Engineer: The target is ribosomal protein S18-alanine N-acetyltransferase from Hyphomicrobium.

Target sequence: MPSAAIPLDPKNLSLLWASPERAEEIAALHARLFEQAWDAESIIRLIEHPASSSFIAQIREPRALAGFVIGRIAADEAEVLSIGVAPEWQRRGIGRHMAEGLVRAARRAEVKRLFLEVAADNDAAITLYEGLGFKIVGARKAYYQRAGAANVDAVILALDL

Starting minibinder: DVIVTIEFEDYPDVTVVVEFDPNEAEIYFVPIKDEDGNPLLVKVLAEDDDDDGEYKIEVKLYRRDGGDYVEDPEPVRIKIRRR

The predicted pose of the binder on its target:
């Protein structure tokens, strides 16, 4: 029988900035979600970059890293470089919550456009971004490599701010 | 919401005010200029530290070189006042 979804108590979720001391945890989660995973050293470089606007979603009880967003704000544009939610915490609005944190930071910085690239077959992410108001603005043919399969297009989405 | 004022010892004409929900994290990018008019970037990271209304604020200062900011932050001395 399918399990009923248990709503996430808003008081049990904290949005925190991504600090380098959490990079090993972020890398471990990234490896669970992506075939071409980023290691902790790369995560540190990304989140310590001056233009970084990166957050994690922390569950308070039990203490757990539920998700991350790694973003960059430069000039009048911002970019989501990677976003992920642990499988056990998915479909509870955590991805949206983290993306909204980045959107707030981008609006305050007077960014005009936030963009990202996602695999064309990643329907869940595309649905999330479209629900946030992102629109498809382009594609890169055969951008993502898949083991034992044809490469997959990247879809470029943008949110005007 | 928590409202804090950040003052800079080495940039006395610069004041940064941030407002954040203590249950959320916020990141601010605030362009300023040094005494010679050169661009600098103040980055403020604010978040809830625990459940009793405490907060954690980190402030970083970066110089610009060409179109990019220098990756290593500058030393910064600040005073933080809560409203």
């Amino acid at each position: 029988m399918p399990s009923a979804a248990i709503p996430l108590d808003p008081k049990n979720l904290s949005l925190l900035w991504a600090s380098p001391e959490r990079a090993e945890e972020i890398a471990a989660l990234h490896a669970r979600l992506f075939e071409q995973a980023w290691d902790a050293e790369s995560i540190i470089r990304l989140i310590e970059h001056p233009a970084s606007s990166s957050f994690i979603a922390q569950i308070r009880e039990p203490r757990a890293l539920a998700g991350f967003v790694i973003g960059r704000i430069a000039a009048d544009e911002a970019e989501v470089l990677s976003i992920g939610v642990a499988p056990e915490w998915q479909r509870r609005g955590i991805g949206r919550h983290m993306a909204e944190g980045l959107v707030r930071a981008a609006r305050r910085a007077e960014v005009k456009r936030l963009f990202l690239e996602v695999a064309a077959d990643n329907d869940a992410a595309i649905t999330l971004y479209e629900g946030l108001g992102f629109k498809i603005v382009g594609a890169r043919k055969a951008y993502y490599q898949r083991a034992g399969a044809a490469n997959v297009d990247a879809v470029i989405l943008a949110l005007d701010l | 919401d928590v409202i804090v004022t950040i003052e800079f010892e080495d940039y006395p004409d610069v004041t940064v005010v941030v407002e954040f929900d203590p249950n959320e994290a916020e990141i601010y990018f605030v362009p300023i200029k040094d005494e010679d008019g050169n661009p600098l970037l103040v980055k403020v990271l604010a978040e809830d530290d625990d459940d009793d209304g405490e907060y954690k604020i980190e402030v970083k200062l970066y110089r610009r070189d060409g179109g990019d900011y220098v990756e290593d932050p500058e030393p910064v001395r600040i005073k933080i006042r809560r409203r």

Analyst: All structures and outcomes here are computed predictions, untested by experiment.

Engineer: The first candidate carries E26K, F29Y, D48S and D51N. Binder E26 forms salt bridges with target R104 and R108, F29 lies against target A51, S53 and I73, D48 grazes target L16, and D51 pairs with target R60. Does the predicted association weaken or strengthen?

Analyst: It weakens, so the starting design remains the parent. Y29 hydrogen-bonds to the target's S52 backbone, but the salt bridges at 26 and 51 disappear, and K26 sits near target R108. Repulsion between these positive charges plausibly contributes.

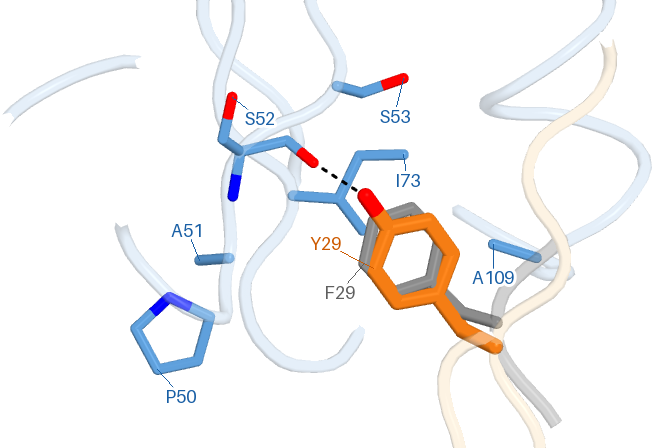
F29Y near target S52, S53 and I73, with the old side chain gray, the new orange and target residues blue. Throughout, dashed lines are the polar contacts of just the one model drawn; a bond that most other predictions lack is treated as absent in the text.

Engineer: Binder E47 contacts target L16 and W17 and hydrogen-bonds to W17's backbone. Where does E47Q stand relative to the parent in predicted binding?

Analyst: Far ahead, and it becomes the parent. Q47 keeps the same contacts, so they don't explain the gain. A neutral amide may be easier to bury beside these hydrophobic residues.

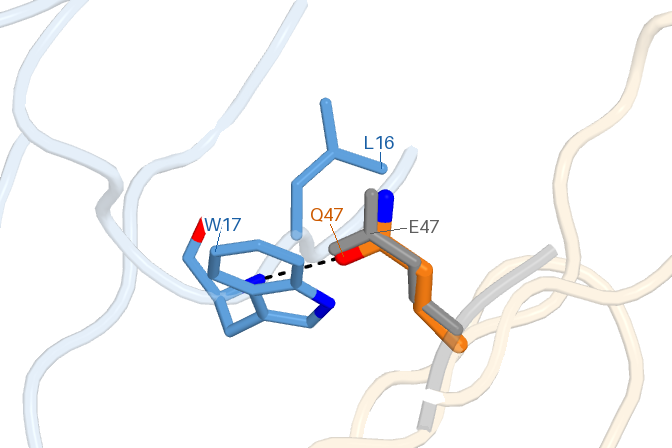
E47Q beside target L16 and W17.

Engineer: Binder A25 pairs backbones with target L15 and touches L16 and F55. Y28 meets target R108, F29 meets target A51, S53 and I73, and K43 hydrogen-bonds to the target backbone at H49, P50 and S52. Do A25M, Y28W, F29M and K43S strengthen or weaken the modelled complex?

Analyst: They weaken it greatly, leaving no reliable binding arrangement. Methionine may crowd position 25, and serine may fall short of lysine's partners, but neither effect is isolated.

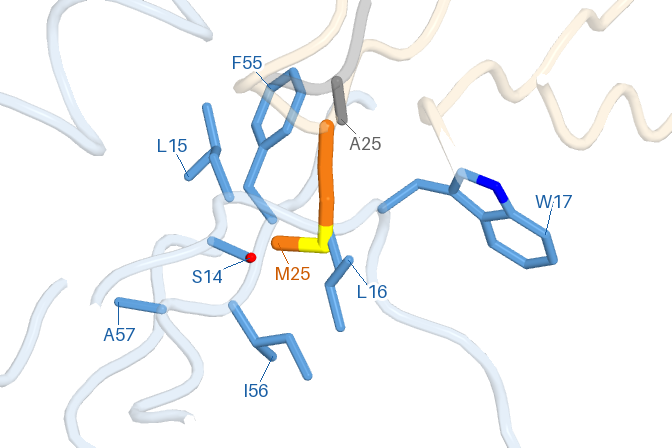
A25M laid onto the parent's pose, near target L15, L16 and F55.

Engineer: Binder E24 hydrogen-bonds to target H97 and pairs with R104, while A46 grazes target W17. Is E24S with A46N predicted to be better, worse or tied?

Analyst: Much worse. The binder's placement becomes uncertain, so contacts cannot show which substitution is responsible.

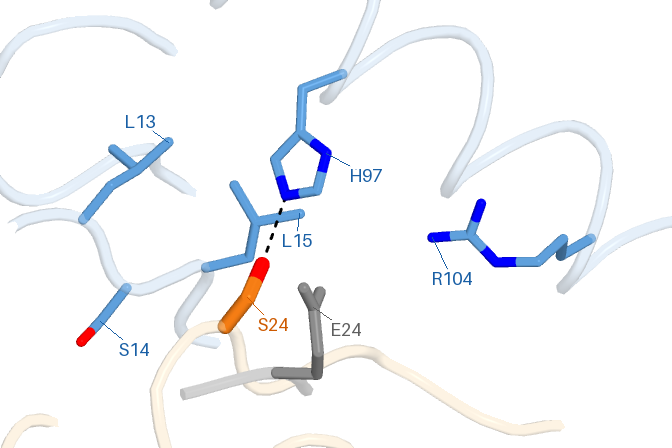
E24S near target L15, H97 and R104.

Engineer: E24L alone replaces that same partner of target H97 and R104. Does it weaken or strengthen the predicted association?

Analyst: Neither, and the parent stays. L24 rests against target L15, so either the polar contacts are dispensable or hydrophobic contact compensates.

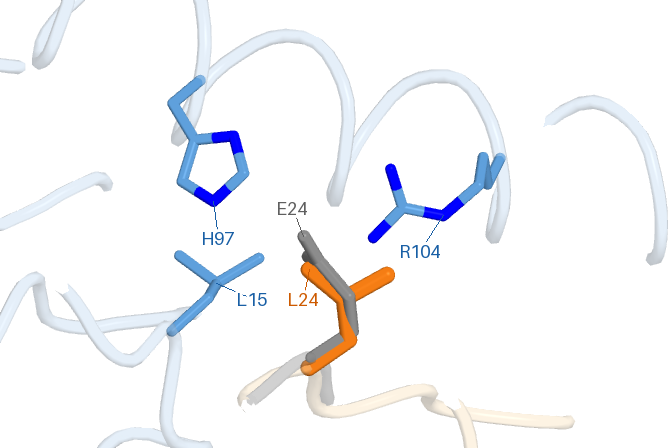
E24L near target L15, H97 and R104.

Engineer: Binder E26 bridges target R104 and R108. I27 touches target S53 and F55, and its backbone hydrogen-bonds to R108. Where does E26I with I27V stand in predicted binding?

Analyst: Far behind the parent, without a dependable pose. Isoleucine cannot form the salt bridges, and valine fills less space. Either could matter.

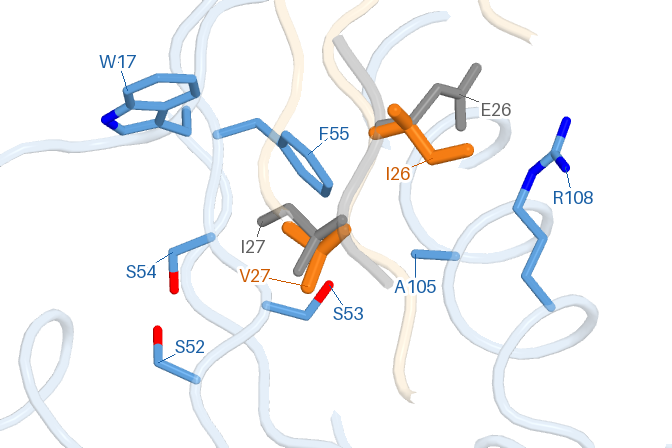
I27V and E26I near target S53, F55 and R108.

Engineer: Binder F29 contacts target A51, S53 and I73, while D50 hardly reaches target R60. Do F29H and D50P strengthen or weaken the modelled complex?

Analyst: They strengthen it, and both carry forward. H29 hydrogen-bonds to target S53 while still touching I73. Binder P50 settles against target S14 and L16, and binder D51 pairs with target R63. A polar ring and a stiffer loop may each help.

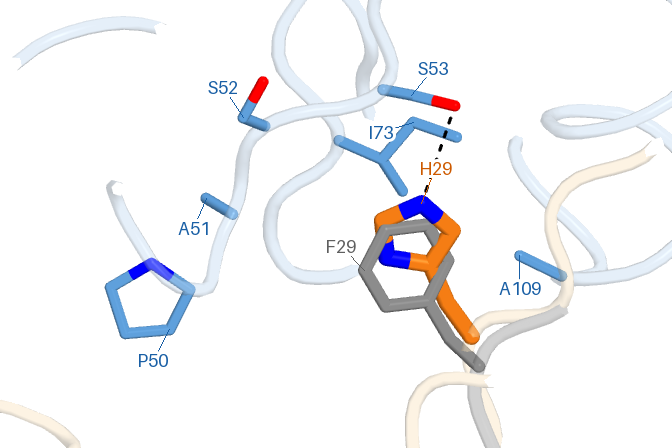
F29H near target A51, S53 and I73.

Engineer: Next come K43R, A46E, D48S and P50R. Binder K43 bonds to the target's H49, P50 and S52 backbone, A46 and D48 skim target W17 and L16, and binder P50 meets target S14 and L16. Is the prediction better, worse or a tie?

Analyst: Much worse. Of those backbone bonds, R43 keeps only the one to S52, and R50 only brushes the target. Both sites may fit less well, though their effects are inseparable here.

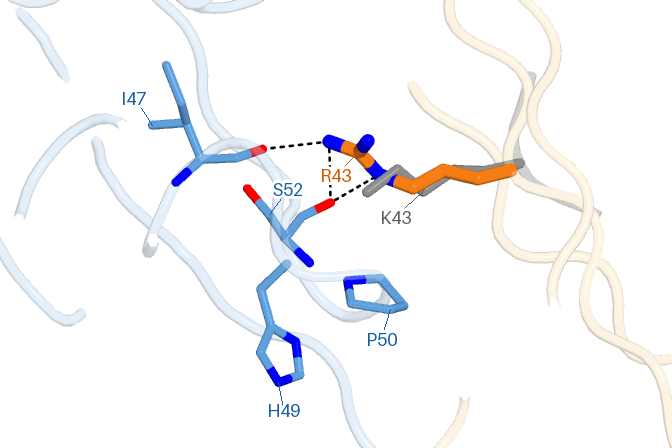
K43R beside target H49, P50 and S52.

Engineer: Binder Y28 touches target R108, H29 meets target S53 and I73, binder P50 meets target S14 and L16, and K79 has no lasting contact. Do Y28V, H29L, P50E and K79R weaken or strengthen the predicted association?

Analyst: They weaken it sharply. V28 still touches R108, but L29 loses S53, and E50 trades proline's contacts for a salt bridge to target R63. That bridge apparently cannot offset the losses.

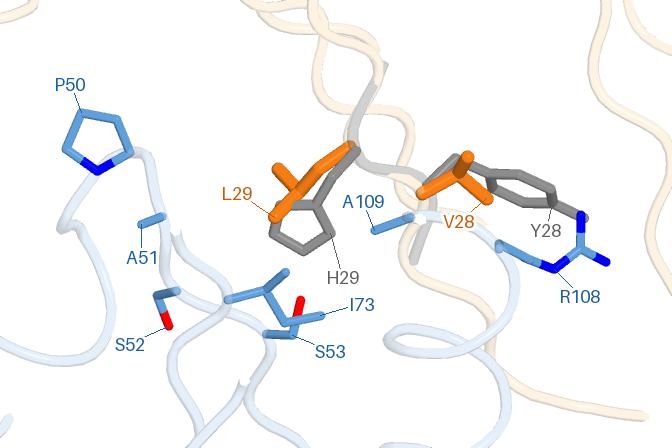
H29L and Y28V near target S53, I73 and R108.

Engineer: Binder L45 lies against target W17. Where does L45M stand in predicted binding?

Analyst: Level with the parent, so leucine stays. M45 also contacts W17, suggesting either hydrophobic side chain suits the ring.

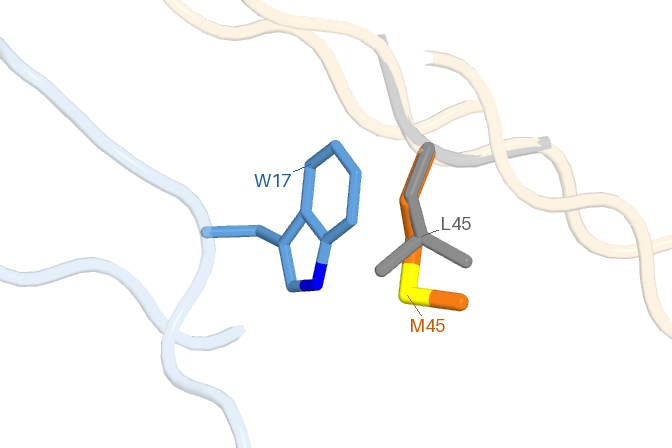
L45M beside target W17.

Engineer: Binder K56 only grazes target W17. Does K56W strengthen or weaken the modelled complex?

Analyst: It weakens it. W56 makes no fuller contact with W17, while binder H29 shifts its hydrogen bond from target S53 to the S52 backbone. The cost may be indirect, since the local contacts don't explain it.

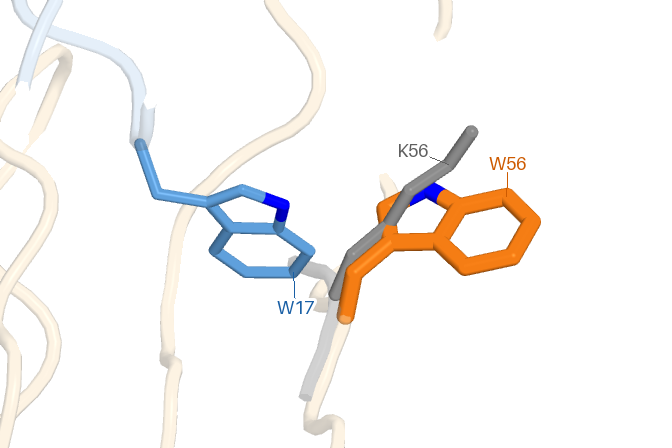
K56W beside target W17.

Engineer: Binder E26 pairs with target R104 and R108, and binder P50 touches target S14 and L16. Tag the prediction for E26M with P50L as better, worse or tie.

Analyst: Worse. M26 touches R108 without salt bridges, while L50 reaches target L16, Q58 and R60. Lost charge pairing is a likely contributor, possibly alongside a looser loop.

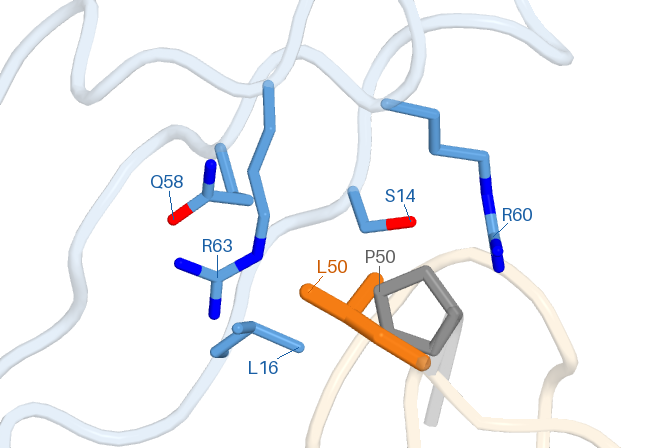
P50L near target S14, L16, Q58 and R60.

Engineer: Binder E26 holds those arginines, K43 bonds to the backbone around target P50, A46 skims target W17, and Y62 rests on target P50. Do E26L, K43A, A46F and Y62W weaken or strengthen the predicted association?

Analyst: They weaken it severely, and no trustworthy pose emerges. Removing the polar anchors at 26 and 43 could account for it, as could the added bulk.

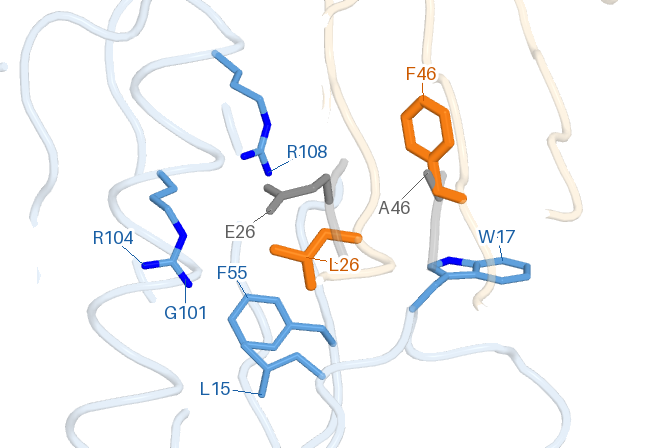
E26L and A46F near target W17, R104 and R108.

Engineer: Binder I6 and E19 have no persistent target contact, D48 grazes target L16, and E58 lies against target W17. Where does a candidate with I6A, E19P, D48V and E58L stand in predicted binding?

Analyst: Ahead, and it becomes the parent. L58 contacts W17, V48 and P19 skim target L16 and R108 respectively, and A6 stays out of contact. Leucine may suit the aromatic ring better than glutamate does, but no single substitution can take the credit.

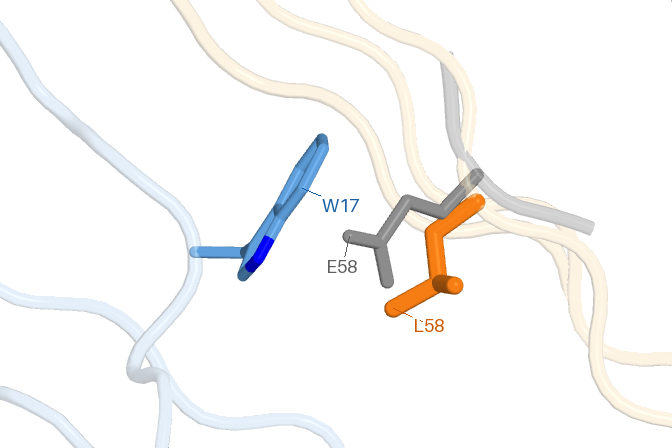
E58L beside target W17.

Engineer: Binder K43 still hydrogen-bonds to the target backbone at H49, P50 and S52. Does K43W alone strengthen or weaken the modelled complex?

Analyst: It weakens it greatly. W43 touches target E48, H49, P50 and S52, but keeps only the S52 hydrogen bond. Broader contact seems a poor replacement for lysine's ammonium group, which can donate to several backbone carbonyls at once.

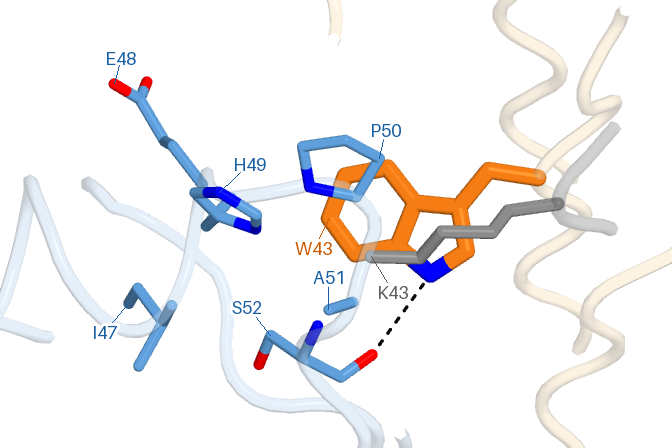
K43W near target E48, H49, P50 and S52.

Engineer: Binder N23 and A25 pair backbones with target L15, H29 bonds to target S53, and I57 brushes target W17. Are N23F, A25R, H29D and I57V together predicted to be better, worse or tied?

Analyst: Far worse, with no reliable placement. Arginine may not fit where alanine nestles against target L16 and F55, though the other substitutions could contribute.

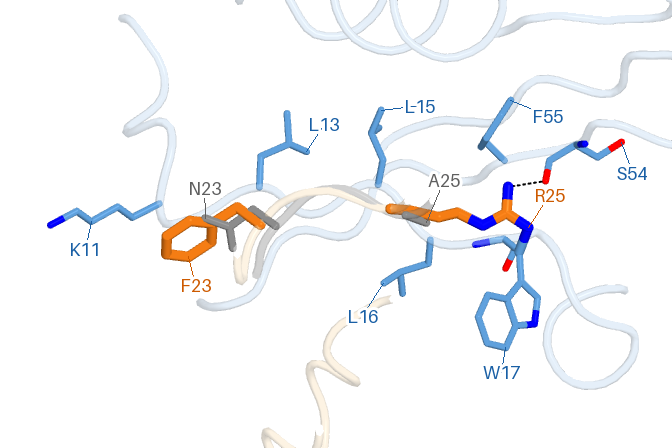
A25R and N23F near target L15, L16 and F55.

Engineer: Y28V and H29L now come on their own, replacing tyrosine against target R108 and histidine against target S53 and I73. Does the predicted association weaken or strengthen?

Analyst: It weakens. V28 retains R108 and L29 touches target A51 and I73, but the S53 hydrogen bond is gone, which may explain it. The larger drop when P50E and K79R accompany this pair hints at an added cost, although the parents differ.

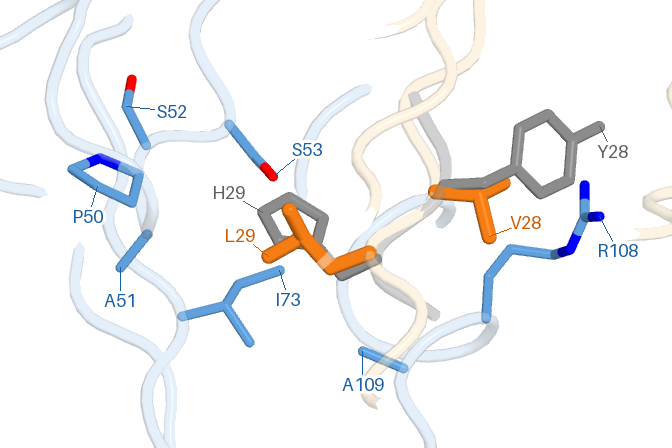
H29L and Y28V near target A51, S53, I73 and R108.

Engineer: Binder P19 grazes target R108, while Q47 contacts target L16 and W17 and bonds to W17's backbone. Where does P19Y with Q47I stand in predicted binding?

Analyst: Far behind the parent, with its placement unresolved. Isoleucine cannot make glutamine's side-chain hydrogen bond, a plausible cause, but P19Y may share responsibility.

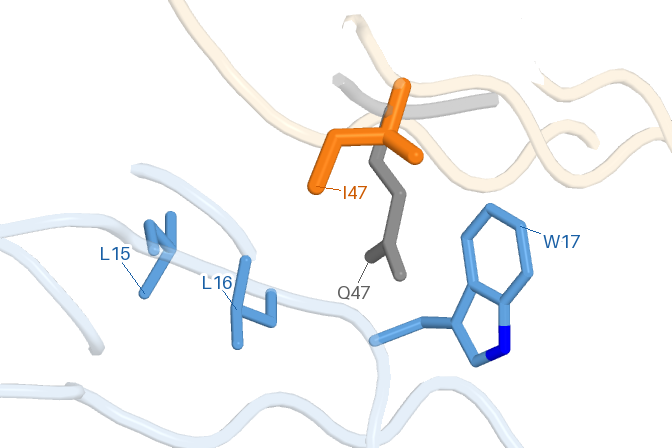
Q47I near target L15, L16 and W17.

Engineer: Which design comes out best overall?

Analyst: The one carrying I6A, E19P, F29H, E47Q, D48V, D50P and E58L. It is predicted to bind far better than the starting design, with a confidently modelled interface.

Final sequence: DVIVTAEFEDYPDVTVVVPFDPNEAEIYHVPIKDEDGNPLLVKVLAQVDPDDGEYKILVKLYRRDGGDYVEDPEPVRIKIRRR

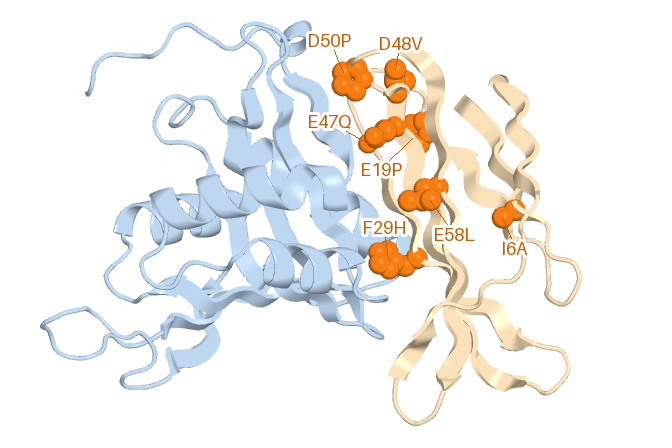
The final complex, with the target pale blue, the binder pale orange and side chains that differ from the start as orange spheres.

Engineer: What does this target want from a binder?

Analyst: The predictions most clearly favor glutamine at binder position 47, bonding to the target's W17 backbone, and lysine at 43, bonding to the backbone of target H49, P50 and S52. Single substitutions support both. Around target W17 they favor uncharged partners, including leucine or methionine at 45 and possibly leucine at 58.

Combined substitutions suggest keeping glutamate at 26 for target R104 and R108, a small residue at 25 where the backbone pairs with target L15, tyrosine at 28 against target R108, histidine at 29 for target S53 and I73, and proline at 50 against target L16. Binder Y62 and Y69 cover target P50, though neither is tested alone, and position 24 tolerates leucine.

The predictions disfavor tryptophan at 43 or 56. Less directly, they argue against losing the negative charge at 26, adding bulk at 25, or giving up the hydrogen bonds at 29 and 47 for hydrophobic side chains.